# Nanobody substitutions against a rhodanese domain-containing protein

The target is a rhodanese domain-containing protein from Silvanigrellales.

Target sequence: MKKSEITIDEFALLKERNAKILIVDVREEWEYEVAHLPQSFLLTEKNFEQTVANSKNVECVIVVCHHGLRSMNATLYLRENGVGNARSLKGGIDAYSAKLDNSVPRY

Starting nanobody: QLQLVESGGGLVQAGGSLRLSCTASGSADSMGWFRQGPGKEREFVAYINRDGTITVYADSVKGRFTISRDNAKNTLYLQMNSLKSEDTAVYYCNALNLREIFGTVWGKGTRVTVSS

Predicted complex (target, then binder):
């Protein structure tokens, strides 16, 4: 199970060393519009296939939701569908905002 | 919008069994169970893909819990055997719906209390 999660601290280390990553948001569109991680994109049916293809060119696909719970189901689904490097961000965008980047609104 | 309703929770003695159900208002892709015990963070319990060919379990429940689904009834199940006091929690159903904005939805939960 830990292979399918990544902590805020681990995520920060990936960013510090300039690792190639994708940040995939699995919330609803309205939630994404309210607040989202920089350089993240909302996963949709239309971009799912391209996301799977692009995942092969990065070290990790970071799967995010508000508190890190919805993203666990999405992470397991992505892994089943060819994104073996998908990892759910523990604590989600809320923990990211609180611990790494206060400019991302909490709601 | 997809709606989820959990049921089947209750009080059960340690060593006993209980089956939880989660009825979806429509078709769902992958589904799963999570739980939140007293004073604990919500945690993953089990996952099942759309056709039931792939299941994943948290280590703490492997061999004791079985996830299954009946797509004709849009219902997800969790069979919980050999229950322990540590299994006391509110159990939540979760589902993915790829036909919209890859959204995930939650049920309101059903409480399981395991007593000795």

All structures and binding effects here are computed predictions, not measurements.

## N94->Y

The N94->Y mutant is predicted to bind less strongly than the starting nanobody, which remains the working design. N94 hydrogen-bonds to target N73, on a helix. The mutant cannot be placed reliably on the target, but tyrosine may be too bulky to reproduce that bond.

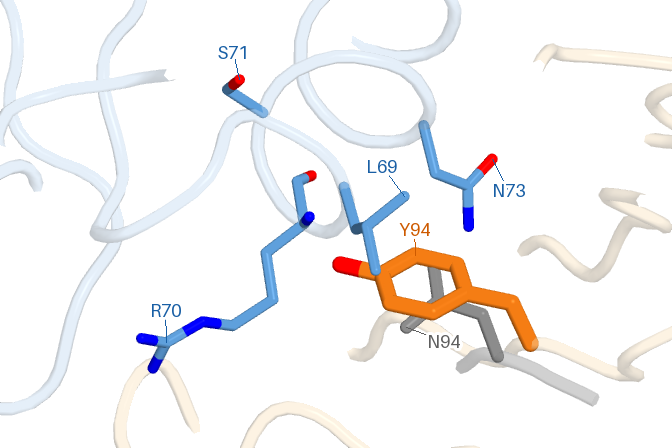
N94->Y beside target L69, R70, S71 and N73, with the old side chain gray, the new one orange and target residues blue. Throughout, dashed lines are the polar contacts of just the one model drawn; the text follows the consensus of the predictions, so the two can differ.

## L96->A

Compared with the working design, the binder carrying L96->A shows a predicted loss of affinity and is dropped. L96 rests against target N73 and Y77. Alanine probably falls short of them, although the mutant's binding geometry is uncertain.

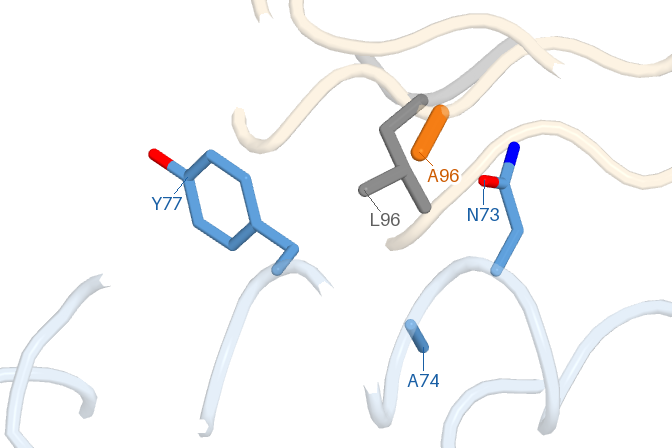
L96->A beside target N73, A74 and Y77.

## L98->R

Engineered into the working design, L98->R tightens predicted binding and is kept. Leucine contacts target Y77, whereas arginine lies against target E45 and F48 and forms salt bridges with E45 and E49. A long, positive side chain appears to suit this acidic patch. Binder D29 also picks up a contact with target Y77.

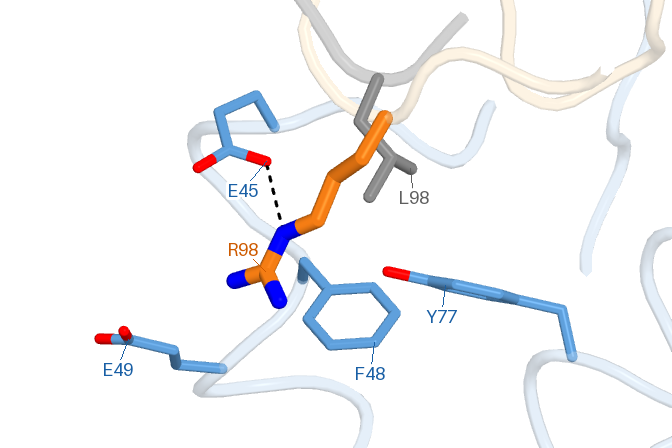
L98->R beside target E45, F48, E49 and Y77.

## Y47->D

Y47->D is expected to be highly detrimental to binding relative to the working design, so tyrosine stays. Y47 covers target N73 and L76 and hydrogen-bonds to target E80. The mutant gives no dependable complex, plausibly because aspartate removes the ring and brings a negative charge near that glutamate.

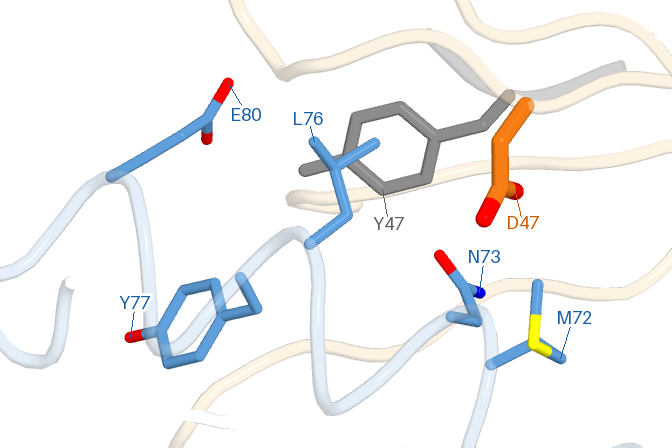
Y47->D beside target M72, N73, L76, Y77 and E80.

## Y47->W

The Y47->W mutant is modelled to bind more strongly than the working design and replaces it. Tryptophan trades tyrosine's hydrogen bond to target E80 for one to target N73, and spreads across N73, L76, Y77 and E80. Broader coverage of this helix seems to outweigh the loss of binder N49's contacts with target E80.

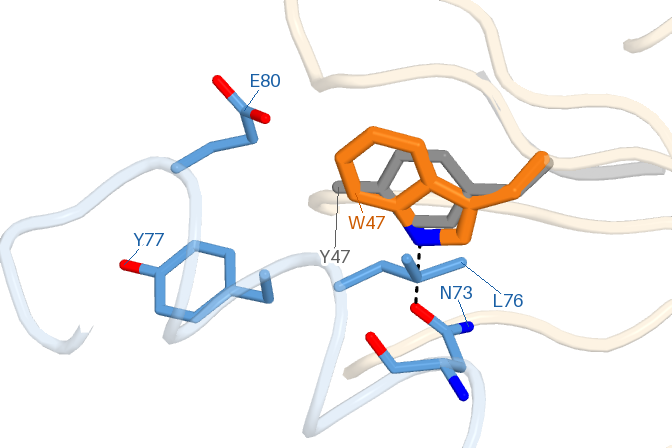
Y47->W beside target N73, L76, Y77 and E80.

## W47->R

Against the working design, the binder carrying W47->R shows a large predicted loss of affinity and is discarded. Its placement on the target is unresolved. Arginine can donate hydrogen bonds, but presumably cannot replace the broad aromatic face that tryptophan lays over target N73, L76, Y77 and E80.

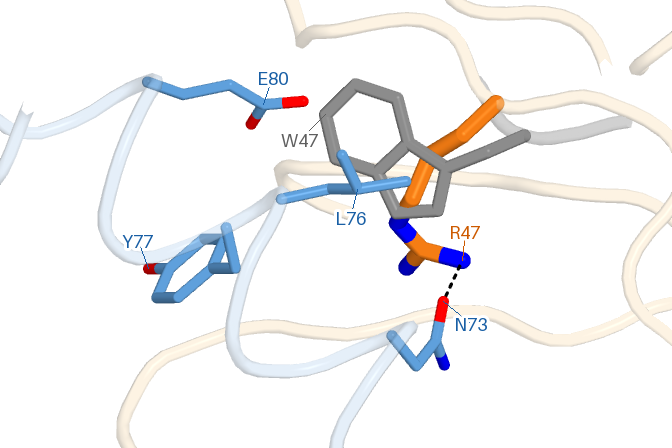
W47->R beside target N73, L76, Y77 and E80.

## R98->N

Introduced into the working design, R98->N loosens predicted binding, so arginine is retained. Here R98 forms a salt bridge with target E45 and both touches and hydrogen-bonds to target Y77. Asparagine makes no lasting contact, consistent with a need for reach and positive charge.

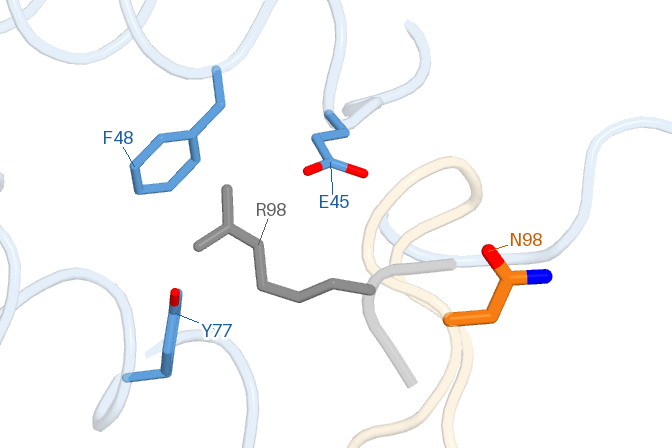
R98->N beside target E45, F48 and Y77.

## S30->Q

S30->Q is predicted to bind far more weakly than the working design and is dropped. S30 has both a side-chain and a backbone hydrogen bond with target N73. No trustworthy arrangement emerges for the mutant; glutamine may be too long for such a close approach.

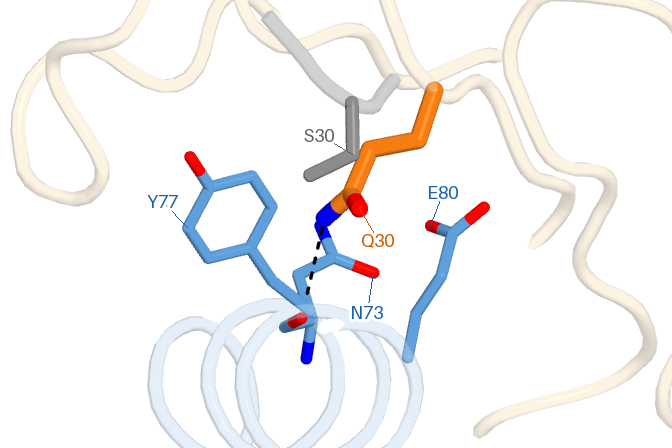
S30->Q beside target N73, Y77 and E80.

## T104->D

The T104->D mutant is computed to bind much less strongly than the working design and is not kept. Both side chains contact target R70, and aspartate gains no salt bridge despite the opposite charges. Binder W47 and R98 lose their contacts with target Y77, which may contribute, but the contacts do not clearly explain so large a drop.

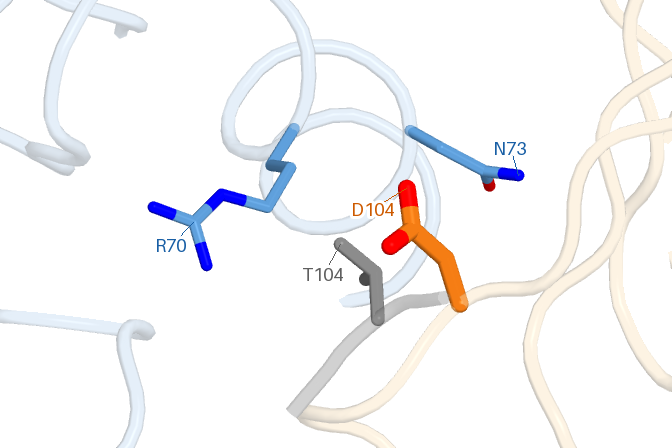
T104->D beside target R70 and N73.

## G32->H

Compared with the working design, the G32->H mutant shows a steep fall in predicted affinity, so glycine stays. G32 only grazes target N73. The mutant has no well-defined bound position, and a likely reason is that there is too little room for a histidine ring.

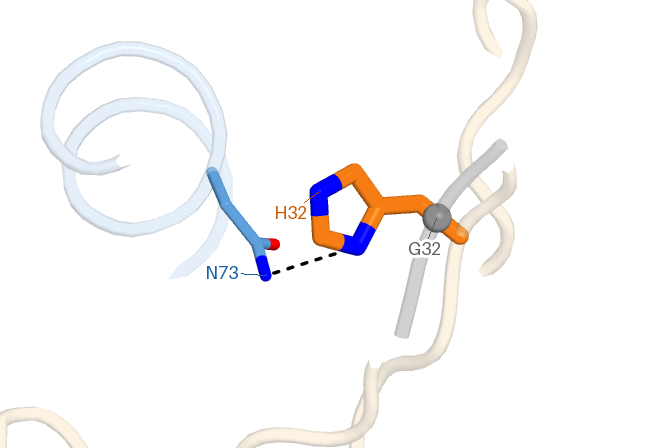
G32->H beside target N73.

## N94->S

Built into the working design, N94->S weakens modelled binding and is set aside. Serine keeps the hydrogen bond to target N73, but binder S30 and W47 lose theirs to that residue. Asparagine may have the length that keeps this shared network aligned.

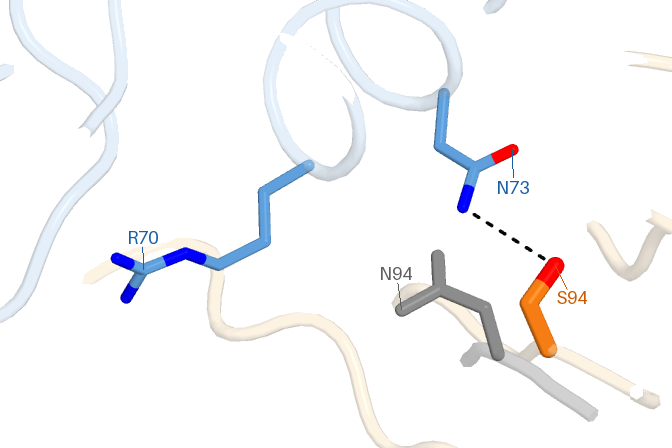
N94->S beside target R70 and N73.

## I101->M

I101->M is expected to benefit binding relative to the working design and is carried forward. Isoleucine touches target L42 and T44, while methionine touches only T44, in a loop. Elsewhere, binder L96 gains contact with target N73 and binder F102 with target V26, though other contacts lapse. The flexible, unbranched chain may help its neighbours settle; its own contacts do not explain the gain.

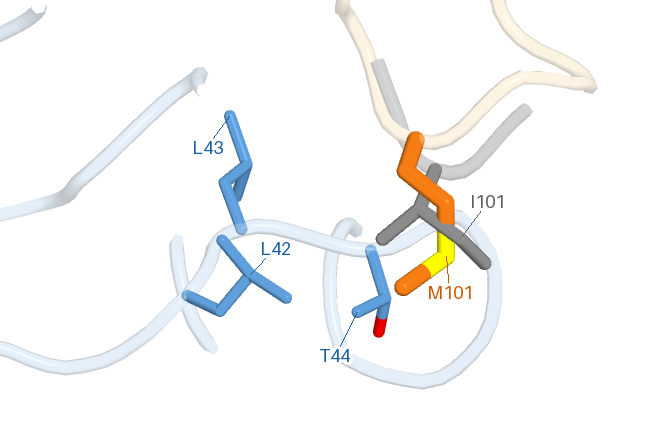
I101->M beside target L42, L43 and T44.

## F102->G

The F102->G mutant is predicted to bind less strongly than the working design and is dropped. The ring sits among target V26, L43, T44, F48 and Y77, a largely hydrophobic site between loops and helices. Glycine merely brushes target V26 and R27, and binder R98 loses its salt bridge to target E45. Both losses probably matter.

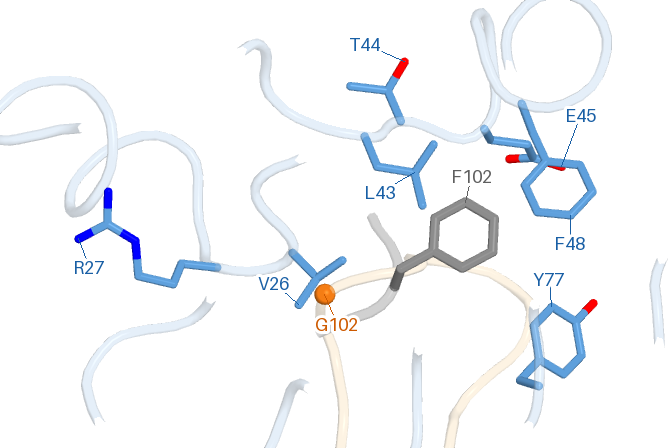
F102->G beside target V26, R27, L43, T44, E45, F48 and Y77.

## F102->T

Relative to the working design, the binder carrying F102->T loses predicted affinity and is not adopted. Threonine contacts target V26 and R27 and hydrogen-bonds to the R27 backbone. That apparently does not repay the lost contacts with target L43, T44, F48 and Y77, or the broken salt bridge between binder R98 and target E45.

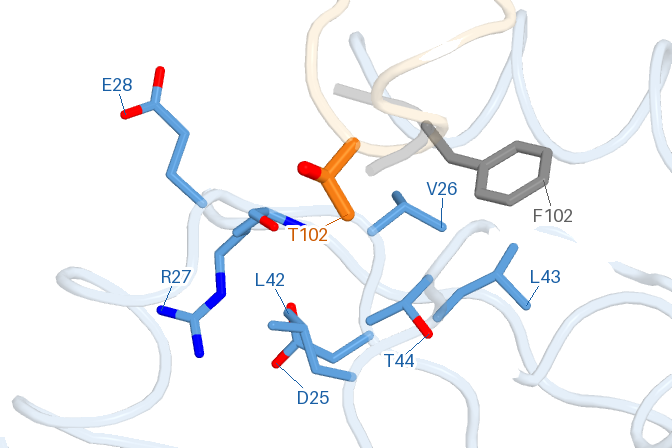
F102->T beside target D25, V26, R27, E28, L42, L43 and T44.

## F102->L

Placed in the working design, F102->L loosens computed binding, so phenylalanine stays. Leucine reaches only target L43 and F48, and binder R98 again parts from target E45. Hydrophobicity alone seems insufficient to stand in for the ring.

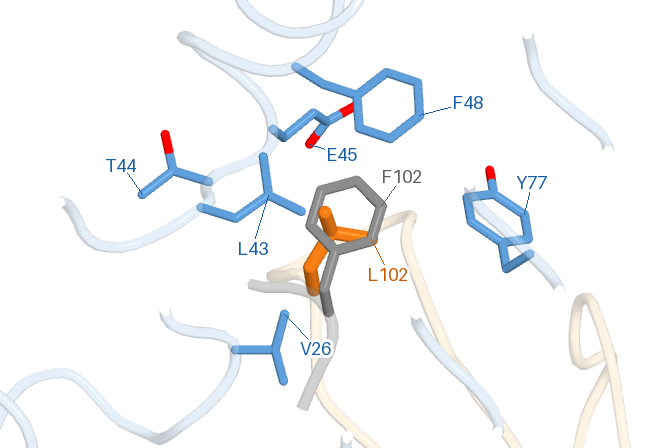
F102->L beside target V26, L43, T44, E45, F48 and Y77.

## G32->A

G32->A is predicted to improve binding over the working design and is kept. Like glycine, alanine lies at the edge of contact with target N73, and no other contacts change to explain the gain. A methyl group might steady the backbone or fill a gap too small for histidine.

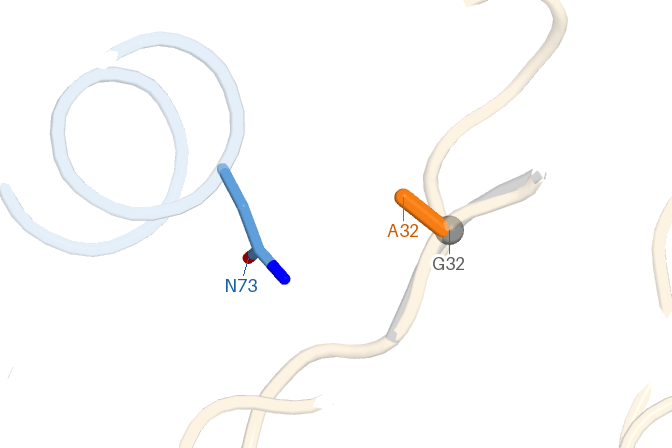
G32->A beside target N73.

## T104->Y

The T104->Y mutant is expected to bind less strongly than the working design and is discarded. Threonine now touches target N73, while tyrosine reaches target R70, N73 and A74. However, binder S30, L96 and R98 lose contact with target Y77, A74 and F48, respectively, suggesting that the ring gains ground at their expense.

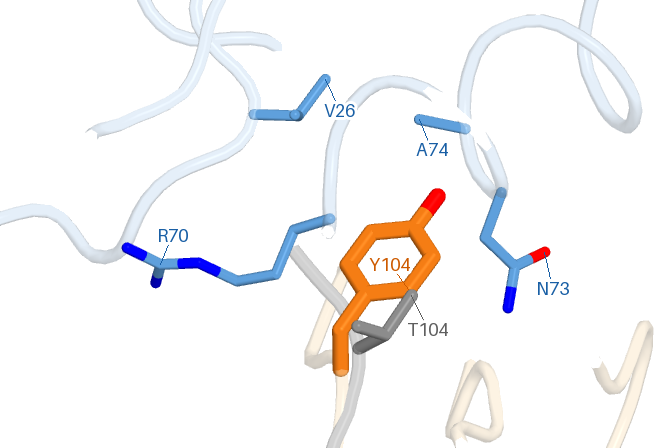
T104->Y beside target V26, R70, N73 and A74.

## F102->G with A32 present

Compared with the working design, which now includes A32, the F102->G mutant shows about the same predicted affinity, and phenylalanine is retained. Glycine gives up the ring's packing and only skims target V26, R27, E28 and R70, while binder R98 loses its bonds to target E45 and Y77. Neighbours may compensate this time: binder M101 moves onto target L43 and Y77, and binder R99 onto target E45.

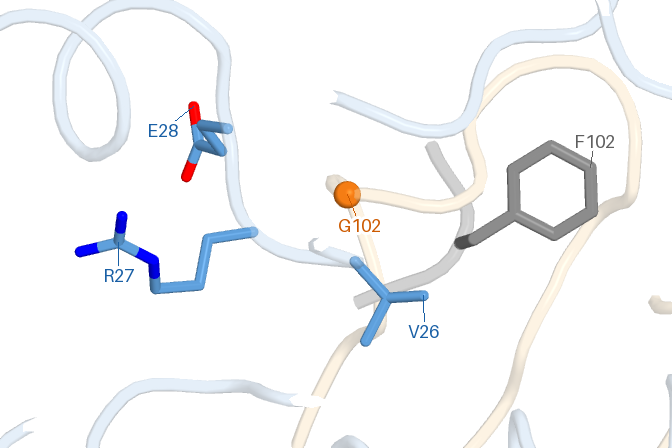
F102->G beside target V26, R27 and E28, with the old binder overlaid on the new pose.

## G32->A/Y47->W/L98->R/I101->M

The best design in the series carries these four substitutions. It is predicted to bind far more strongly than the starting nanobody, with a confidently modelled interface.

Final nanobody: QLQLVESGGGLVQAGGSLRLSCTASGSADSMAWFRQGPGKEREFVAWINRDGTITVYADSVKGRFTISRDNAKNTLYLQMNSLKSEDTAVYYCNALNRREMFGTVWGKGTRVTVSS

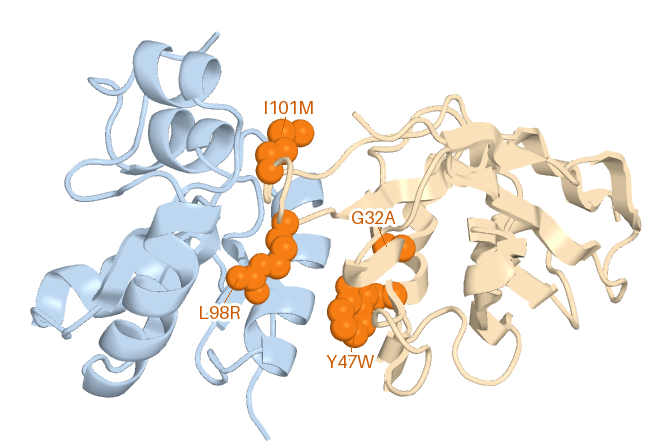
The whole final complex, with the target pale blue, the binder pale orange and side chains that differ from the start as orange spheres.

The predictions favor a binder that grips the target helix running through N73, L76, Y77 and E80. On the binder, that means a large aromatic residue at position 47, preferably tryptophan, leucine's nonpolar reach at 96, and the compact hydrogen-bonding side chains S30 and N94 around target N73. Small side chains fare best nearby, with alanine at 32 and threonine at 104.

Beside that helix, the predictions favor arginine at binder position 98 for target E45 and E49, and methionine over isoleucine at 101. Phenylalanine at 102 suits the hydrophobic site around target L43 and F48, although its advantage over glycine depends on the rest of the design. They disfavor a charge of either sign at 47, aspartate at 104, bulky replacements at 30, 32, 94 or 104, and shorter side chains at 94, 96 or 98.